Interviewer: The target is a bacterial lipoprotein: MKKLFLLLLTAFIFIGCSSDDDTIYDFIGTWSGTYEGSDKGDFNFVVASDGKLTGTMHSTVKDENYVITGNVTDTGDLTGVIGTPSDGDFHGTLTREDKKGTGGWTNSVPTPTRAGTWTGAKNKQ

The starting binder is a nanobody, numbered sequentially along its chain: QVQLQESGGGLVQAGGSLRLSCAASGSISSDYVVTWYRQAPGKQREWVATMVNSGKKYYASSVEGRFTLSRDNAKNTVYLQMNSLKPEDTAVYYCNLRQGRSSYWGQGTQVTVSS

Structure prediction before any mutation:
């Protein structure tokens, strides 16, 4: 018991203190939610260990899918774009404590520009 | 081509106010989006606020209630009124203009909030 606890603690501290614990760890994983405004629908994205974000928005009004790409910082700041290479913006804040996110979006292709807000949460792993 | 010029930055005490301007020139379409970002030293760029051509406005939660977007269409200029400034608002502020798939950036203006 005590020997196993010390080994687990040492290994956990070593693994936890190197890179995975320090800044981005709580944001890594899958996130989903809804968006609304001049368009509306659902989205999901994945945050990778390097902070890169990839995902999809689905418009329930237009029955269309849009790619999301971007980055999440260690403080939960999200910056990204909609489309390839970029038709609009997708940005906001992820909160470590409650595992929720909020933000804004724009999509300028085709005109007129659509815009609004989004809310989401980290999916259970 | 579009060129953007930010102005209005400076040094201000906490609780004070500043108004930033983003003046656009060149081939500006009738449907554009202006977004303010900020970047503090050692940090990645952070979204602040967005105004679409219809006049709808969206704010990051950290600035909502304190910052206000407005514009002067005759001058192709978007303003960011920043009230109740905090030391945490210290950053270089950048404006971005999007029209369709084209995205343009200004050079940035420094905002420094002293305690």
């Amino acid at each position: 018991m005590k020997k196993l606890f010390l080994l687990l603690l040492t290994a956990f501290i070593f693994i936890g203190c190197s890179s995975d614990d320090d800044t981005i760890y709580d944001f890594i994983g899958t996130w989903s939610g809804t968006y609304e405004g001049s368009d509306k629908g659902d989205f999901n994205f994945v945050v990778a260990s390097d902070g890169k974000l990839t995902g999809t928005m689905h418009s329930t009004v237009k029955d269309e899918n849009y790619v999301i790409t971007g980055n999440v910082t260690d403080t939960g700041d999200l910056t990204g774009v909609i489309g390839t290479p970029s038709d609009g913006d997708f940005h906001g804040t992820l909160t470590r404590e409650d595992k929720k996110g909020t933000g804004g979006w724009t999509n300028s292709v085709p005109t007129p520009t659509r815009a609004g807000t989004w809310t989401g949460a980290k999916n259970k792993q | 081509q579009v060129q953007l010029q930010e102005s209005g930055g400076g040094l201000v005490q906490a609780g004070g106010s500043l108004r930033l301007s983003c003046a656009a020139s060149g081939s500006i379409s009738s449907d554009y989006v202006v977004t303010w970002y900020r970047q503090a030293p050692g940090k990645q760029r952070e979204w602040v606020a967005t105004m679409v051509n219809s006049g709808k406005k969206y704010y990051a939660s950290s600035v909502e209630g304190r910052f206000t977007l407005s514009r002067d269409n005759a001058k192709n200029t978007v303003y960011l009124q920043m009230n109740s400034l905090k030391p945490e608002d210290t950053a270089v502020y950048y404006c971005n203009l999007r029209q369709g798939r084209s995205s343009y950036w200004g050079q940035g203006t420094q905002v420094t909030v002293s305690s």

Designer: All structures here are computer models, and every effect on binding is an estimate that no experiment has tested.

Interviewer: The first variant changes the binder's Tyr58 to Arg, Arg98 to Ser and Gly100 to Gln. Tyr58 rests on the target's Ala115, Gly116 and Thr117. Arg98 hydrogen-bonds to target Ser86 and forms a salt bridge with Asp89, while Gly100 only grazes Asp87, Ser108 and Val109. Tell me whether predicted binding changes.

Designer: It weakens sharply, and the model finds no reliable bound arrangement. Losing an aromatic ring and a salt bridge could each be costly, but this variant cannot separate the changes. The starting sequence remains the working design.

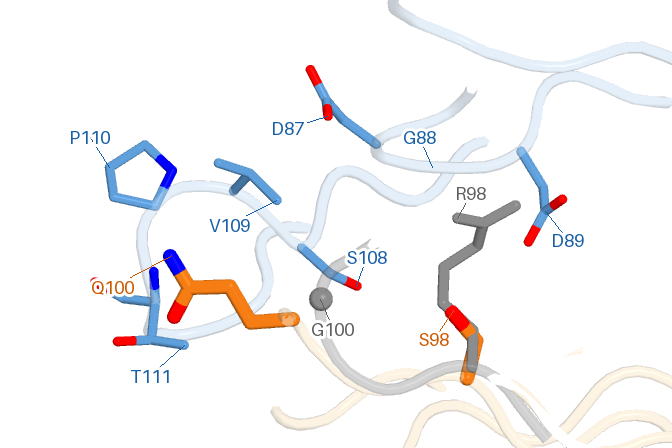
Arg98 to Ser and Gly100 to Gln, overlaid on the earlier pose near target Asp87, Asp89 and Ser108, with old side chains gray, new ones orange and target residues blue. Each close-up shows one of several predicted models, with close polar atoms joined by dashes; the text goes by what most predictions agree on, which may be fewer bonds.

Interviewer: Take Asp31 to Glu, in CDR1. The aspartate lies against target Pro112 and Thr113, hydrogen-bonding to the threonine's side chain and backbone. Is modeled binding weaker or stronger?

Designer: Weaker. The binder shifts, and glutamate loses those hydrogen bonds and only brushes Pro112. The charge is the same, so the extra carbon probably puts the carboxylate in the wrong place.

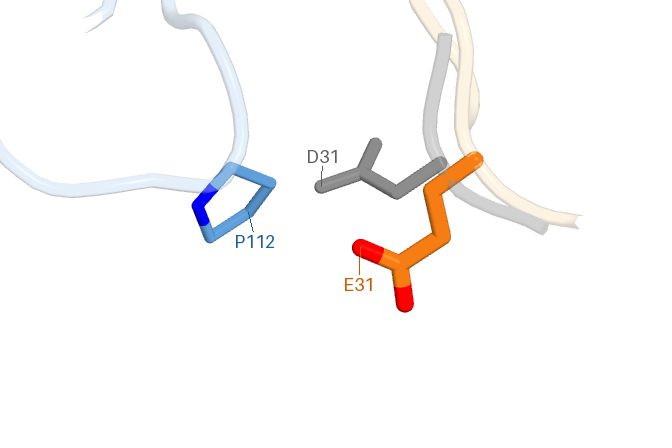
Asp31 to Glu beside target Pro112, with the old binder overlaid on the new pose.

Interviewer: Arg101, in CDR3, forms a salt bridge with target Asp87 and leans on Val109. Is Arg101 to Gly predicted to outperform the working design?

Designer: No, it falls far short. Glycine keeps only a faint contact with target Ser86, and the binder moves. With no side chain, it can replace neither the charge pairing nor the packing, which likely explains the loss.

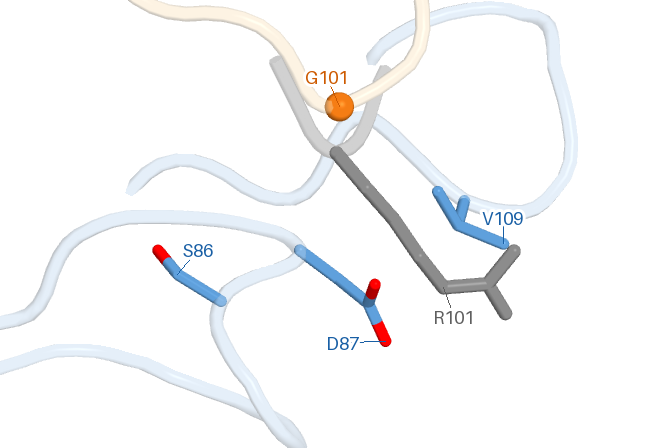
Arg101 to Gly near target Ser86, Asp87 and Val109.

Interviewer: Consider Asp31 to Asn, again at the contact with target Pro112 and Thr113. Does it disrupt the modeled association?

Designer: Yes, severely, leaving no dependable pose. Asparagine is about the same size but neutral, with a hydrogen-bond donor replacing one acceptor oxygen. Taken with the glutamate result, this suggests that both reach and carboxylate chemistry matter here.

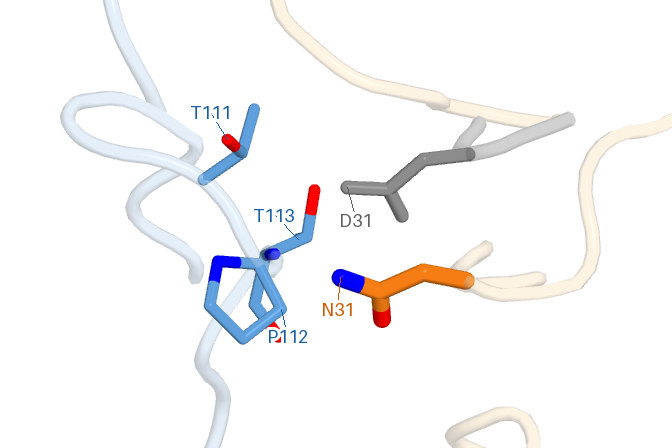
Asp31 to Asn near target Thr111, Pro112 and Thr113.

Interviewer: Identify the predicted impact of Tyr58 to Arg alone, where the CDR2 ring covers target Ala115 through Thr117.

Designer: Binding strength drops steeply, and the complex cannot be placed with confidence. Small target residues leave a fairly flat surface that probably suits a broad ring better than a flexible, charged chain.

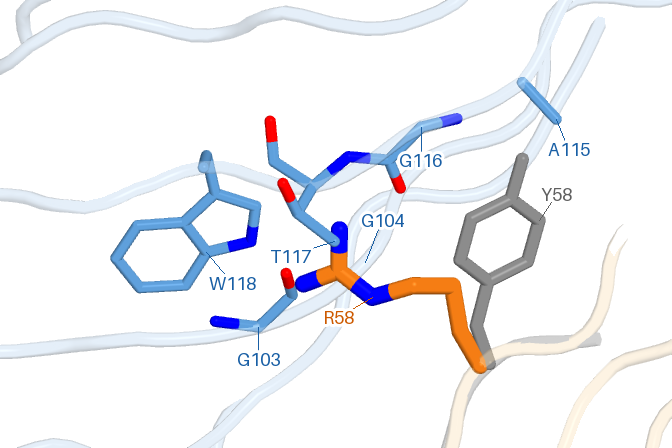
Tyr58 to Arg, overlaid on the earlier pose near target Ala115, Gly116 and Thr117.

Interviewer: The binder's Arg98 lies along target Ser86, Asp87 and Gly88 and pairs with Asp89. Tell me whether Arg98 to Gln affects computed binding.

Designer: It seems to: binding is much weaker, with no convincing pose. Glutamine can still hydrogen-bond, but it is shorter and uncharged. This acidic patch appears to need more than polarity.

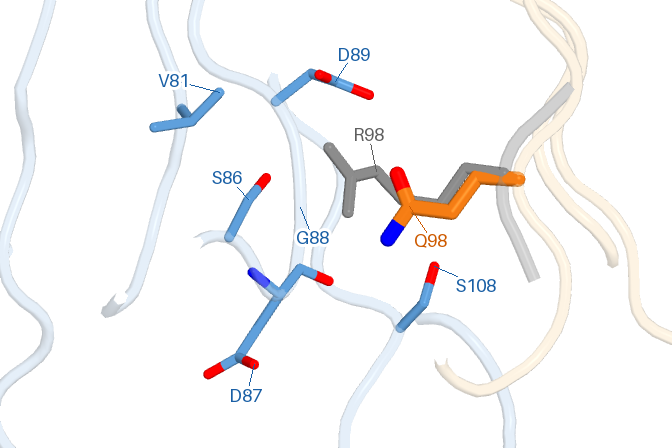
Arg98 to Gln, overlaid on the earlier pose near target Ser86, Asp87 and Asp89.

Interviewer: Now Thr50 to His, Gly100 to Tyr and Arg101 to Phe. Thr50 sits lightly against target His91 and Thr106, Gly100 skims Asp87, Ser108 and Val109, and Arg101 pairs with Asp87. Weaker or stronger in the model?

Designer: Much weaker, despite new contacts in a shifted pose. His50 hydrogen-bonds to the target's Trp105 backbone, Tyr100 reaches Ser108 and Thr111, and Phe101 rests on Ser108 and Val109. The Asp87 salt bridge is gone, as is the hydrogen bond from binder Trp47 to target His91. The new rings apparently cannot compensate, though no single change can be blamed.

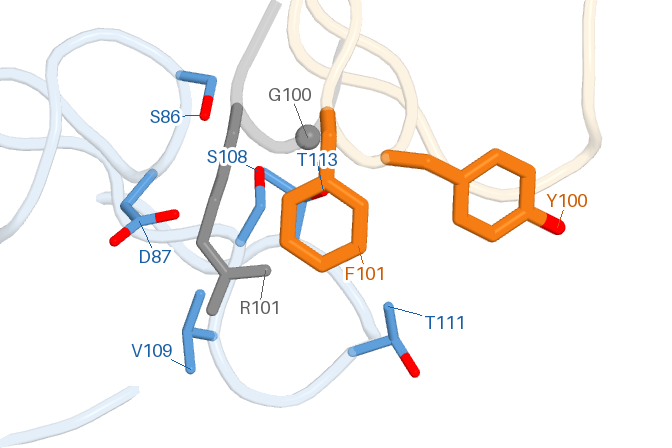
Arg101 to Phe and Gly100 to Tyr near target Asp87, Ser108, Val109 and Thr111.

Interviewer: Would Gly100 to Asp, at that light contact with target Asp87, Ser108 and Val109, be expected to beat the working design?

Designer: No, it underperforms. Aspartate finds no lasting partner, the binder shifts, and its Trp47 loses the hydrogen bond to target His91. Repulsion from target Asp87 or lost loop flexibility might contribute.

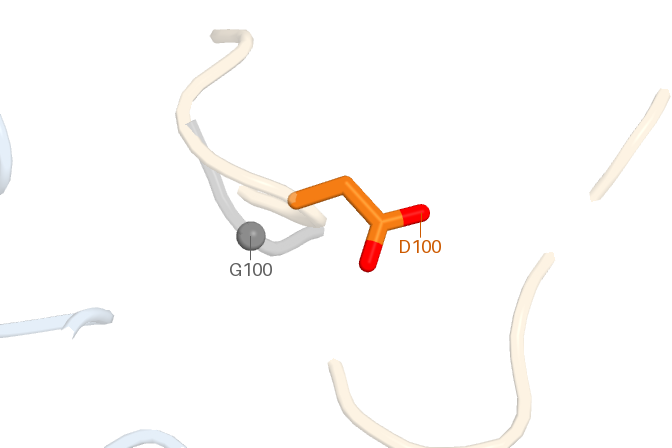
Gly100 to Asp, with the old binder overlaid on the new pose and no target residue close enough to draw.

Interviewer: Does Thr50 to Leu, at the binder's marginal contact with target His91 and Thr106, disrupt predicted association?

Designer: Yes, badly, and no trustworthy pose emerges. Threonine's sparse contacts don't explain such a loss. Leucine may be too bulky here, which would also fit the variant containing histidine.

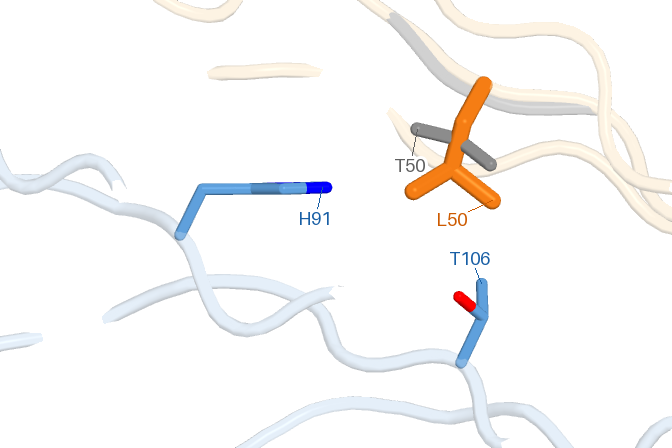
Thr50 to Leu, overlaid on the earlier pose near target His91 and Thr106.

Interviewer: Lys56, in CDR2, has no lasting contact with the target. Identify the expected impact of Lys56 to Ser.

Designer: Binding strength increases, and this becomes the working design. Serine makes no stable contact either, so the effect looks indirect. In the binder's framework, Tyr37 now packs against and hydrogen-bonds to target His91, Trp47 trades target Gly92 for Gly104, and Glu46 no longer sits by the like-charged target Asp77. Those differences could help, although some also appear in weaker variants.

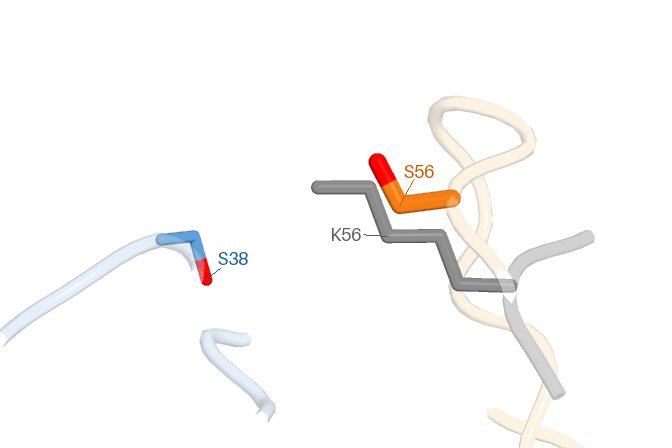
Lys56 to Ser near target Ser38.

Interviewer: With Ser56 in place, the binder's Val52 only just reaches target Thr113 and Ala115. Tell me whether Val52 to Ile affects modeled binding.

Designer: It appears to improve it. Isoleucine packs against Thr113, and its extra carbon plausibly closes a small gap while keeping valine's branched, nonpolar character. The working design now carries Ser56 and Ile52.

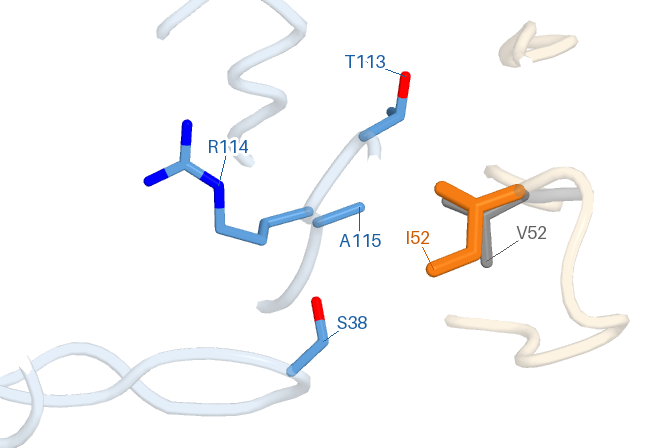
Val52 to Ile near target Thr113, Arg114 and Ala115.

Interviewer: In this design, Tyr58 lies on target Gly37, Ala115 and Gly116 and hydrogen-bonds to the Ser38 backbone. Is Tyr58 to Arg predicted to be weaker or stronger here?

Designer: Far weaker, again without a credible pose. The nearby changes don't make arginine acceptable, presumably because it cannot reproduce the flat ring and the hydroxyl at its tip.

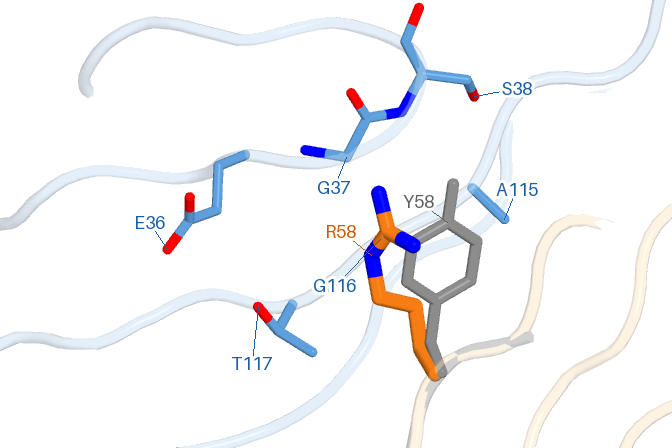
Tyr58 to Arg, overlaid on the earlier pose near target Gly37, Ser38, Ala115 and Gly116.

Interviewer: Arg98 now rests on target Gly88 and Ser108 while still bonding to Ser86 and Asp89. Does Arg98 to Tyr outperform it in the predictions?

Designer: No, it does much worse, and the binder's placement becomes uncertain. Tyrosine offers bulk and a hydroxyl but, like glutamine and serine, no positive charge for Asp89. That shared lack is the likeliest explanation.

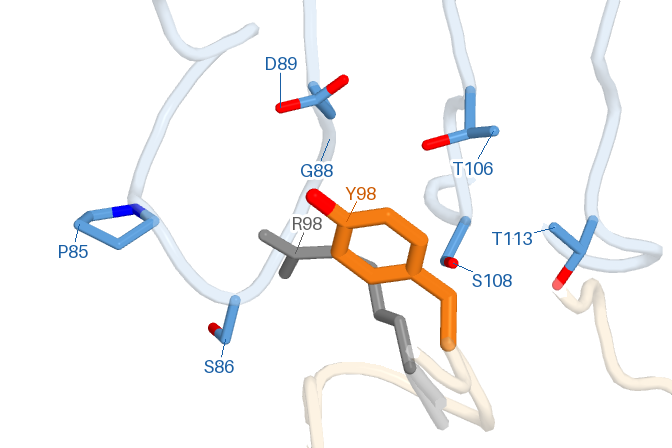
Arg98 to Tyr near target Ser86, Gly88, Asp89 and Ser108.

Interviewer: Gly100 still just skims target Asp87, Ser108 and Val109. Does Gly100 to Arg disrupt the computed association?

Designer: Yes, it weakens it. Arginine only brushes target Ser108 and Thr111, while binder Asp31 loses its packing on Thr111 and Arg98 its packing on Ser108. In this setting it seems to unsettle existing contacts without making firm ones of its own.

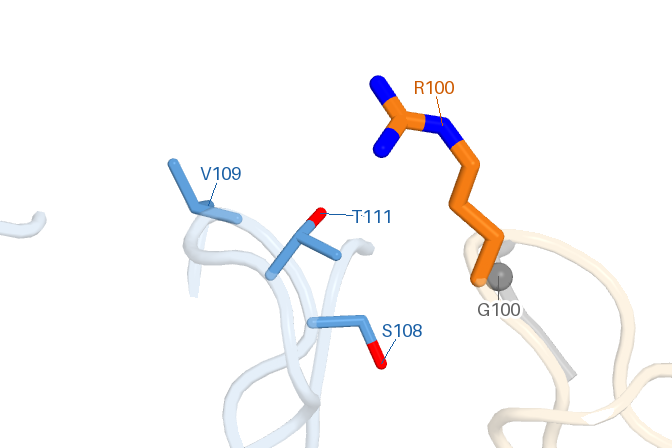
Gly100 to Arg near target Ser108, Val109 and Thr111.

Interviewer: Identify the predicted impact of Tyr58 to His, Tyr59 to Asn and Arg101 to Leu. Tyr58 spans target Gly37, Ser38, Ala115 and Gly116, Tyr59 grazes Thr117, and Arg101 holds Asp87 and Val109.

Designer: Binding strength falls a long way. His58 stays on Ala115 and Gly116, hydrogen-bonding to the Ala115 backbone, but loses Gly37 and Ser38. Asn59 still grazes Thr117. Leu101 cannot form the salt bridge, and binder Tyr37 and Arg98 each lose a hydrogen bond. The smaller ring and the missing charge are both plausible causes.

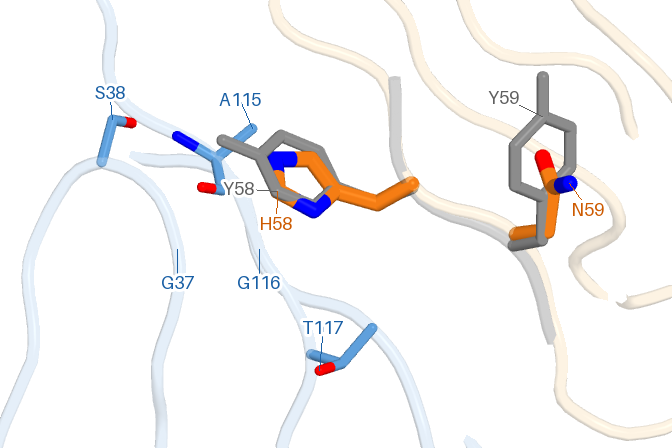
Tyr58 to His and Tyr59 to Asn near target Gly37, Ser38 and Ala115 through Thr117.

Interviewer: Take Asp31 to Tyr, Tyr59 to Ile and Arg98 to Thr. Asp31 contacts target Thr111 through Thr113, Tyr59 lies at the edge of Thr117, and Arg98 bonds to Ser86 and Asp89. Tell me whether expected binding changes.

Designer: It weakens greatly, and the model settles on no clear complex. Two polar anchors vanish together, and each is sensitive to change on its own. That probably suffices, so we learn little about position 59.

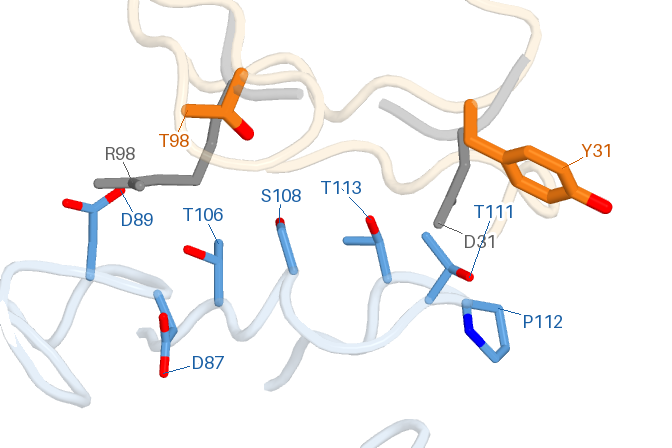
Arg98 to Thr and Asp31 to Tyr, overlaid on the earlier pose near target Asp89 and Thr111 through Thr113.

Interviewer: Now Ile28 to Val, Asn53 to Asp and Gly100 to Arg. Neither Ile28 nor Asn53 holds a contact with the target, and Gly100 lightly meets Asp87, Ser108 and Val109. Is predicted binding weaker or stronger?

Designer: Stronger, and all three changes are kept. Val28 stays out of contact. Asp53 packs on target Pro112 and Thr113 and takes over hydrogen bonding to Thr113 from binder Asp31, which now bonds to Thr111. Arg100 packs on target Val109 and hydrogen-bonds to Ser108, Thr111 and the Val109 backbone. Since Arg100 alone is unfavorable, its setting evidently matters. Asp53 may help arrange the loops to accommodate it, but no variant isolates that effect.

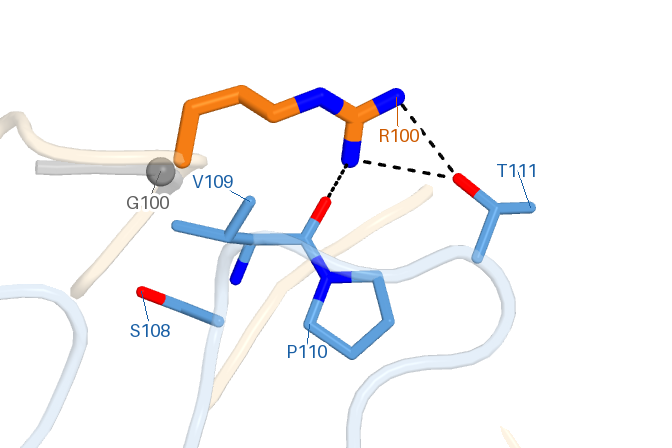
Gly100 to Arg near target Ser108, Val109, Pro110 and Thr111.

Interviewer: Which design comes out best overall?

Designer: That one, carrying Val28, Ile52, Asp53, Ser56 and Arg100. Its modeled interface is confident, and it is predicted to bind far better than the start.

Its sequence is: QVQLQESGGGLVQAGGSLRLSCAASGSVSSDYVVTWYRQAPGKQREWVATMIDSGSKYYASSVEGRFTLSRDNAKNTVYLQMNSLKPEDTAVYYCNLRQRRSSYWGQGTQVTVSS

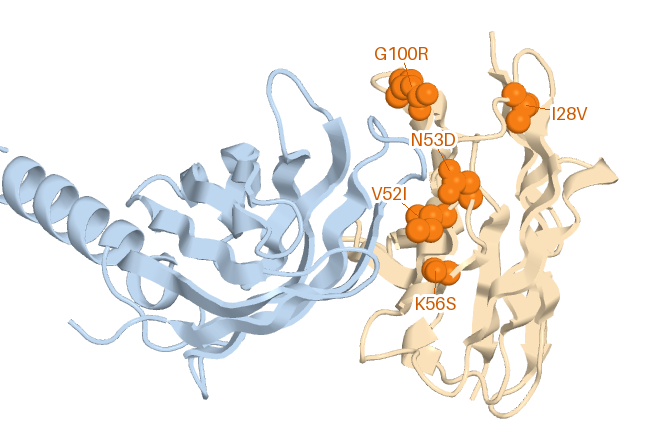
The whole final complex, with the target pale blue, the binder pale orange and side chains that differ from the start as orange spheres.

Interviewer: What does this target want from a binder?

Designer: The predictions favor long, positive side chains at binder positions 98 and 101, facing target Asp89 and Asp87. They favor tyrosine at 58 over the flat patch around target Gly37, Ala115 and Gly116, and isoleucine at 52 near target residues 113 to 115. The target's Thr111 to Thr113 loop suits short hydrogen-bond acceptors, with Asp31 supported by single changes and Asp53 only in combination. Serine is preferred to lysine at 56, apparently indirectly. Framework Tyr37 and Trp47 hold target His91, though neither is varied.

The models argue against neutralizing Arg98 or Arg101, replacing Tyr58 with arginine, lengthening or neutralizing Asp31, and adding bulk at 50. At position 100, they disfavor aspartate or arginine as a lone change, and favor arginine only in the company of Asp53 and Val28.